Side-chain swaps in a minibinder against a Frankia EthD family reductase

The target is an EthD family reductase from Frankia.

Target sequence: MIRWTVFYPKTEGATFDHDYYRDKHIPVFAAALGRSDVEVTRGIDGPHEASATVTFDSLDELKAALAKLDFKFLADDLPNYSTVPGQVQVSETAG

Starting sequence of the 78-residue minibinder: SDRETVRKLRRILKGFNKTEAAEIFSLALKLTPEEVDELRGVLSKAGREAIKRLKRLFKGFSKEDASYLFSLVVFSLP

Backbone model:
């Protein structure tokens, strides 16, 4: 099981529009991946304000999905919900 | 290694924002070096050089592998 997550940090002075992210940005991202199961979180405690996660059966499936993305659209949409960029983590089940 | 390729990718994209990097990547996958040179009046010299460096970096990579490695960098750009 492969997990792709983008984390947005809690940074002093930064803002994050959770409603826009959940209701506007993520639906476009999910549709571009051909998915409907993007998990969105709002940080309670810790270093992250928000995250979005998608899981895949293999790294090859993740790569095929990412090749469908319009990175320019995603880049252009970032200022509508966040004053800071995110960070990507790709992980696999370790058990 | 993917780590070294990501490091080179960050160096090539240094000084470009997220939107510029996304366009540079798209053009690197789409255009020949000759077509990049034809954009002299549209793209800066730095932009054309970055596109050619990406083409060299990703020579022999599938679109899927290149997109994956690019994604590891682009999300963190301003």
């Amino acid at each position: 099981m492969i997990r792709w997550t983008v984390f947005y940090p809690k940074t002093e002075g930064a803002t994050f529009d959770h409603d826009y992210y959940r209701d506007k940005h993520i639906p476009v991202f999910a549709a571009a991946l051909g998915r409907s199961d993007v998990e969105v979180t709002r940080g309670i405690d810790g270093p992250h304000e928000a995250s979005a996660t998608v899981t895949f059966d293999s790294l090859d499936e993740l790569k095929a999905a990412l090749a469908k993305l319009d990175f320019k659209f995603l880049a252009d949409d970032l200022p509508n919900y966040s004053t800071v960029p995110g960070q990507v983590q790709v992980s696999e089940t370790a058990g | 290694s993917d780590r070294e390729t990501v490091r080179k990718l960050r160096r090539i994209l240094k000084g470009f924002n997220k939107t510029e990097a996304a366009e540079i990547f798209s053009l690197a996958l789409k255009l020949t070096p000759e077509e990049v040179d034809e954009l002299r009046g549209v793209l800066s010299k730095a932009g054309r050089e970055a596109i050619k460096r990406l083409k060299r970096l990703f020579k022999g990579f599938s679109k899927e592998d290149a997109s994956y490695l690019f994604s590891l960098v682009v999300f963190s750009l301003p």

All structures and outcomes here come from computational prediction, and none has been confirmed by experiment.

The first mutant carries F70→Y in helix 5 of the binder, where the phenylalanine rests against the target's F71. It is predicted to bind far more weakly than the starting design. The tyrosine still meets F71, but the binder's T19 loses its packing against the target's K72. The added hydroxyl may be hard to accommodate, shifting the binder enough to loosen a contact on another helix.

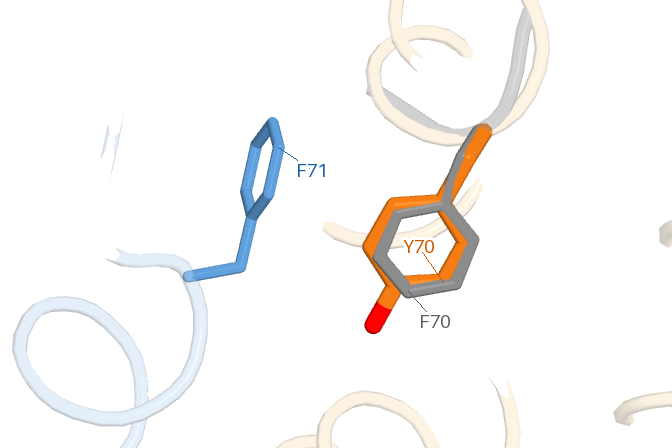
The binder's F70→Y beside target F71, with the old side chain in gray, the new one in orange and the target in blue. Each close-up shows one of several predicted models, with close polar atoms joined by dashes; a bond that most other predictions lack is treated as absent in the text.

Also in helix 5, Y68→L replaces a tyrosine that lies against the target's L59, L62, K63 and V90. The swap is computed to be strongly unfavorable. No reliable bound arrangement emerges, so the leucine's contacts are unknown. A shorter, branched side chain probably cannot span the helix and strand residues that the tyrosine reaches.

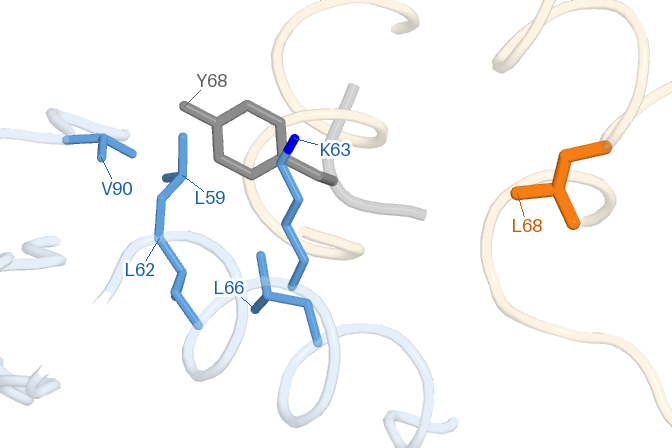
Y68→L, overlaid on the earlier design's pose, with target L59, L62, K63, L66 and V90.

The binder's F75, farther along helix 5, touches the target's W4, F71 and V88. With F75→M, predicted binding is weaker. Methionine keeps the contact with V88 but gives up the aromatic partners, which suggests that a flexible hydrophobic chain is an incomplete substitute for a ring here.

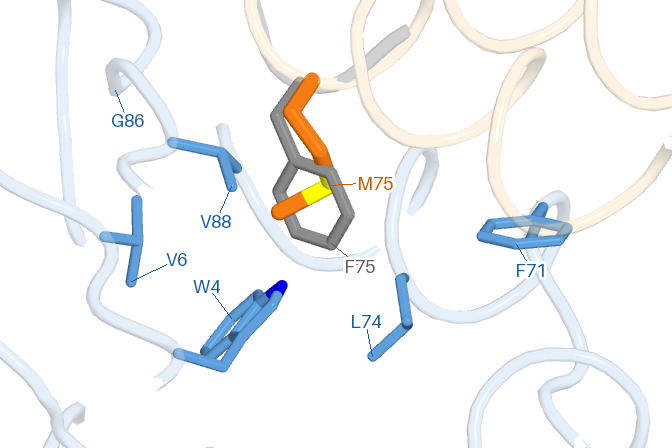
F75→M with target W4, V6, F71, L74, G86 and V88.

F75→N puts a small polar amide in place of the same ring, next to target W4, F71 and V88. This mutant is predicted to bind much more weakly than the starting design. Asparagine reaches only V88, and the binder's V74 also parts from target F71. The likely cost is lost packing, together with a polar group in largely nonpolar surroundings.

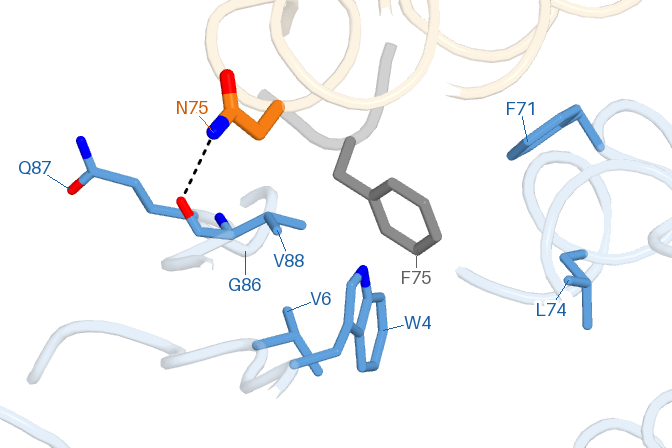
F75→N with target W4, V6, F71, L74, G86, Q87 and V88.

The binder's own K63, in helix 5, only grazes the target's A67. Removing its charge with K63→M is computed to be unfavorable. Methionine makes the same marginal contact, while the binder's T19 no longer rests on target K72. The local contacts do not explain the result.

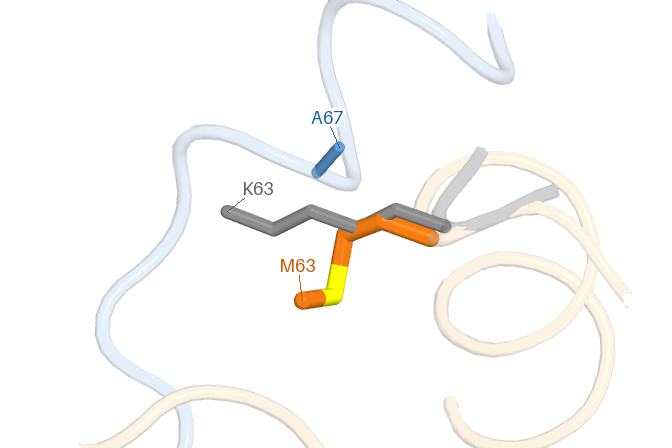
The binder's K63→M beside target A67.

E64→I changes the next binder residue, a glutamate that lies against the target's K63. Predicted binding becomes far weaker. Isoleucine still touches that lysine, but the binder's T19, F25 and Y68 lose their packing with target K72, F71 and V90, respectively. An acidic side chain near the lysine may help to orient the binder, and a β-branched replacement may also sit less well in the helix.

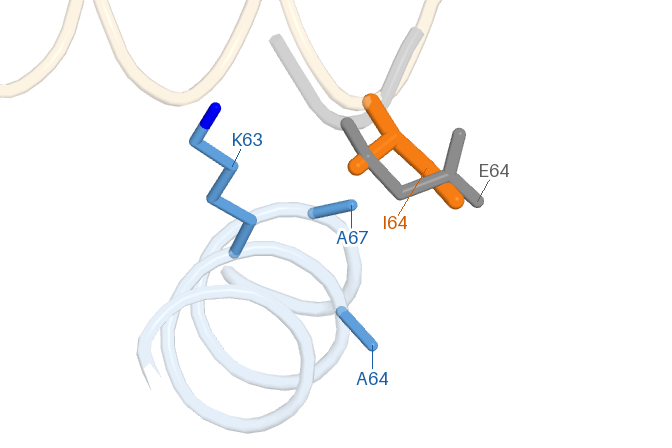
E64→I with target K63, A64 and A67.

In the middle of helix 5, the binder's small S71 sits against the target's F71. The swap S71→L is computed to be highly unfavorable. Leucine reaches target W4 and L66 as well as F71, yet the binder's T19 and A22 lose their packing on target K72, and its V74 leaves F71. The extra bulk seems to prop the surfaces apart, so that local gains are paid for elsewhere.

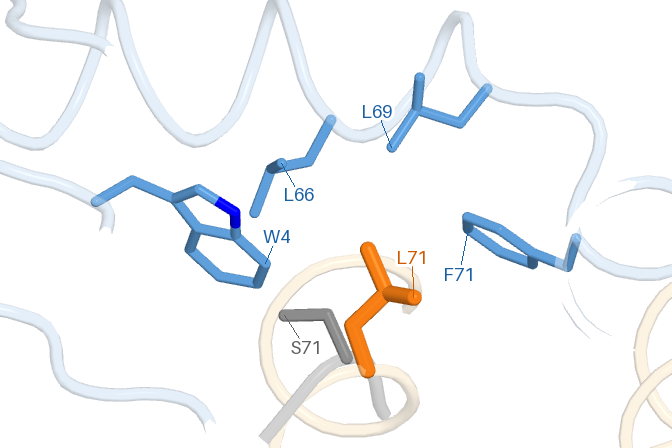
S71→L with target W4, L66, L69 and F71.

L77→Y alters a loop residue near the binder's C-terminus that just brushes the target's P85. The mutant is predicted to bind far more weakly. The tyrosine finds no lasting partner on the target, and losing so faint a contact does not account for so large an effect.

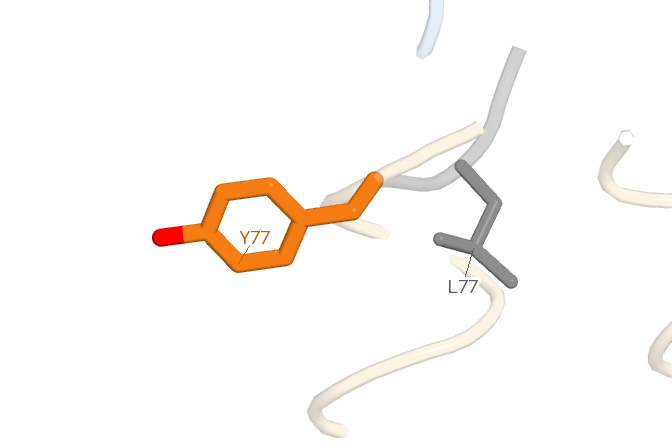
L77→Y, with no target residue near enough to be drawn.

In helix 2, the binder's T19 leans on the target's K72 and hydrogen-bonds to its D76. T19→S, which removes a methyl group and keeps the hydroxyl, is computed to be favorable, and this mutant replaces the start as the best design so far. Serine hydrogen-bonds to both K72 and D76. Without the methyl, the hydroxyl is probably freer to turn toward these charged residues. The swap is carried forward.

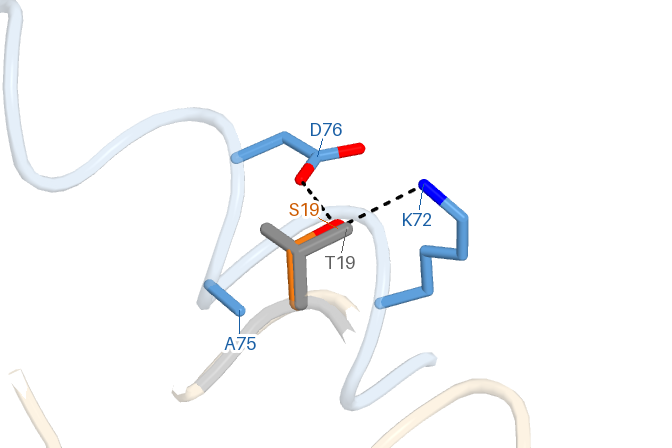
T19→S with target K72, A75 and D76.

On this background, Y68→I exchanges the tyrosine that contacts target L59, L62, K63 and V90 for a β-branched aliphatic residue. Binding is predicted to be much weaker than for the best design so far. The mutant cannot be placed on the target with confidence. As with leucine, hydrophobic character alone appears unable to replace the tyrosine's shape and reach.

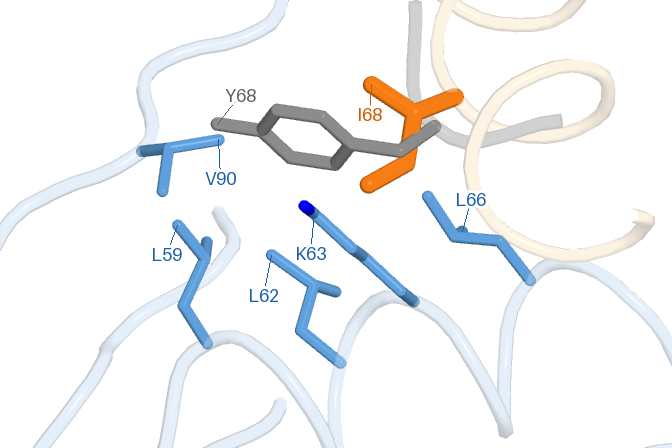
Y68→I with target L59, L62, K63, L66 and V90.

The binder's F25 extends from helix 2 to meet the target's F71. Adding a hydroxyl through F25→Y is computed to be strongly unfavorable. The bound arrangement is too uncertain to assign new contacts. One possibility is that the tip of this ring lies in a snug, nonpolar space with no room or partner for a hydroxyl.

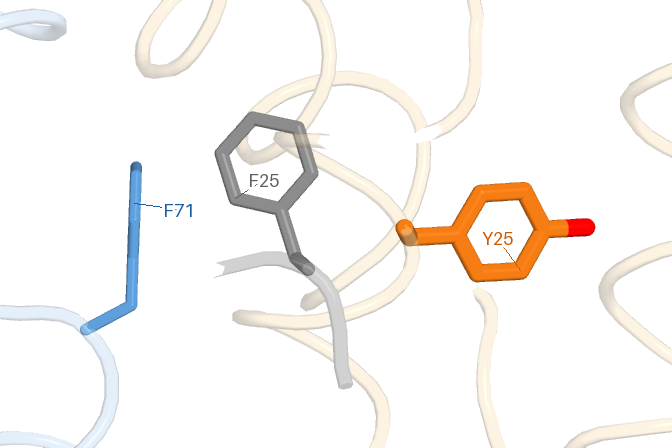
F25→Y, overlaid on the earlier design's pose, with target F71.

F25→H replaces the same phenylalanine, against target F71, with a smaller and more polar ring. The mutant is predicted to bind far more weakly. Histidine holds no consistent contact with the target, and a new backbone hydrogen bond between the binder's F75 and target G86 does not compensate. Taken with the tyrosine result, this suggests that the ring needs to be nonpolar.

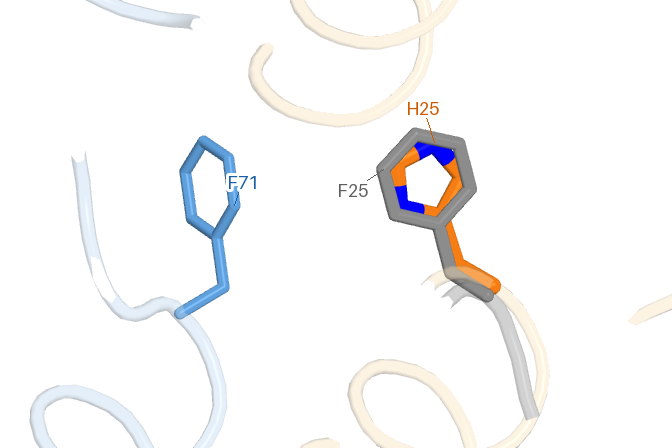
F25→H beside target F71.

F75→G removes the binder side chain that touches target W4, F71 and V88. The computed effect is very unfavorable. Glycine forms a backbone hydrogen bond with target Q87, the binder's Y68 trades target V90 for L66, and its V74 loses target F71. A main-chain bond apparently cannot make up for the missing ring, and glycine may also loosen the end of the helix.

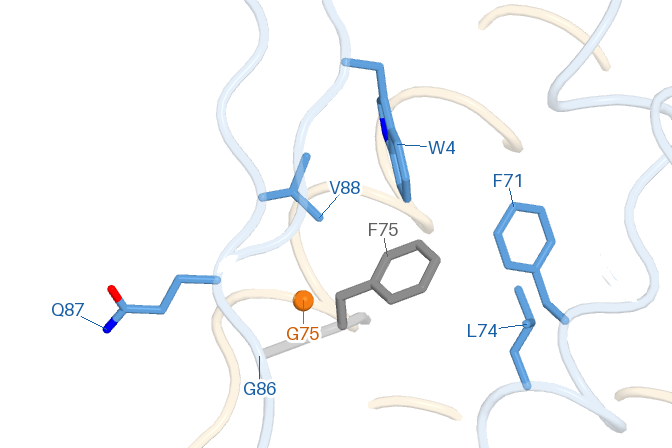
F75→G with target W4, F71, L74, G86, Q87 and V88.

Y68→F takes only the hydroxyl from the tyrosine lying among target L59, L62, K63 and V90. Predicted binding is far weaker. Phenylalanine keeps all of those partners, and the binder's F75 even gains target L74, so the contacts leave the loss unexplained. The hydroxyl seems to matter, although no hydrogen-bond partner is evident for it.

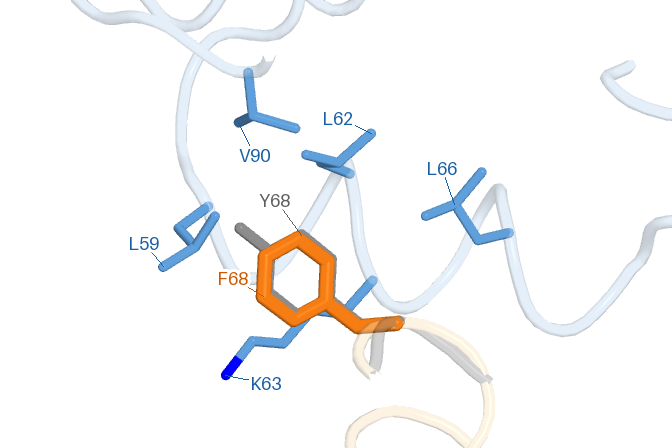
Y68→F with target L59, L62, K63, L66 and V90.

F75→Y adds a hydroxyl to the binder ring that meets target W4, F71 and V88. This mutant is predicted to bind more tightly and becomes the best design so far, carrying both S19 and Y75. The tyrosine keeps W4 and V88, exchanges F71 for target V6, and makes a backbone-to-backbone hydrogen bond with target G86. The binder's Y68 also picks up target L66. The longer aromatic side chain probably seats better against the target's strands; the new hydrogen bond does not involve its hydroxyl.

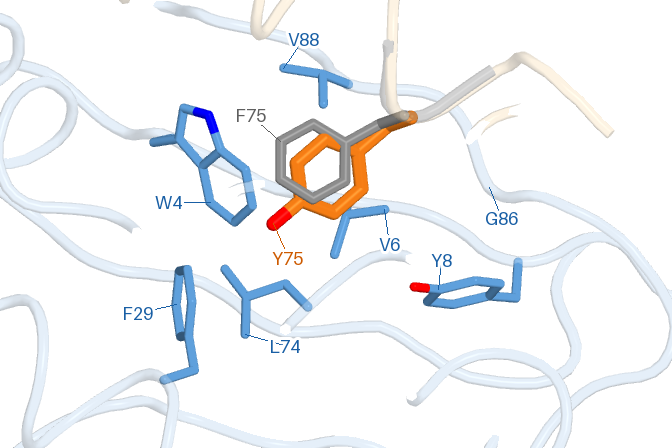
F75→Y with target W4, V6, Y8, F29, L74, G86 and V88.

With those swaps in place, F25→S cuts the helix 2 ring that touches target F71 down to a small polar side chain. The change is computed to be unfavorable by a wide margin. It yields no dependable bound structure, but the outcome agrees with the other swaps here in suggesting a need for a large nonpolar group.

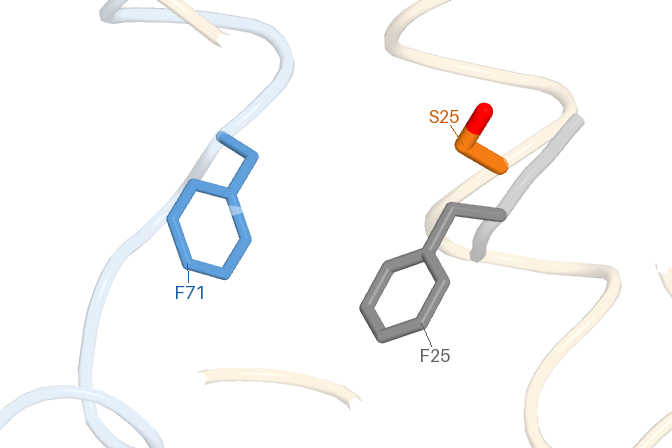
F25→S beside target F71.

The binder's K18, in helix 2, lies along the target's A75 and L78. Shortening it with K18→A is computed to be favorable, and the swap is kept. Alanine only skims A75, while over in helix 5 the binder's L72 now contacts target V88. Removing a long, charged side chain from a nonpolar patch may let the rest of the binder settle more closely.

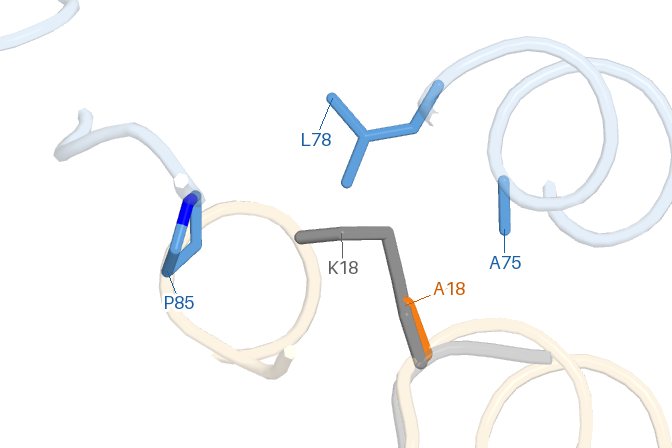
K18→A with target A75, L78 and P85.

The best design overall combines K18→A/T19→S/F75→Y. It is predicted to bind far more tightly than the starting design, and its interface is modelled with confidence.

Final sequence: SDRETVRKLRRILKGFNASEAAEIFSLALKLTPEEVDELRGVLSKAGREAIKRLKRLFKGFSKEDASYLFSLVVYSLP

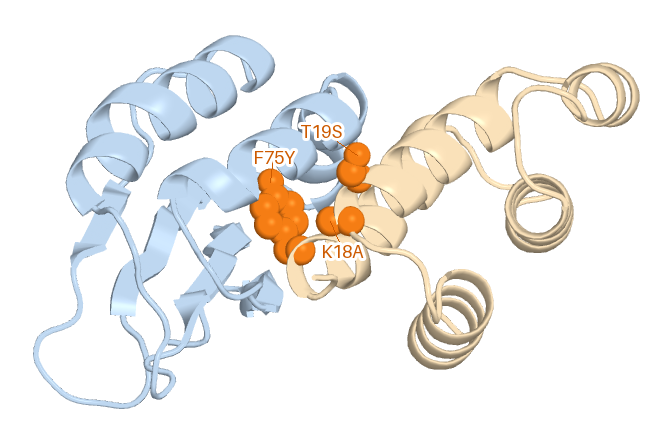
The whole final complex, with the target in pale blue, the binder in pale orange and the side chains that differ from the start as orange spheres.

For this target, the predictions favor an interface carried by particular aromatic side chains. Binder position 68 does best as tyrosine, against target L59, L62, K63, L66 and V90, and even phenylalanine is a poor substitute. Position 75 favors an aromatic ring, preferably tyrosine, lying on target W4, V6 and V88 with its backbone bonded to G86. Around the target's F71, the favored binder has phenylalanines at 25 and 70 and a small serine at 71, accompanied by A22 and V74.

Near the target's charged residues, the predictions favor serine at binder position 19, hydrogen-bonded to target K72 and D76, and glutamate at 64 beside target K63, which also forms a salt bridge with the binder's D65. Alanine is preferred to lysine at binder position 18. The swaps to avoid are those that shrink the binder's aromatic residues, add a hydroxyl at 25 or 70, add bulk at 71, or put tyrosine at 77, along with the hydrophobic replacements tried at 63 and 64.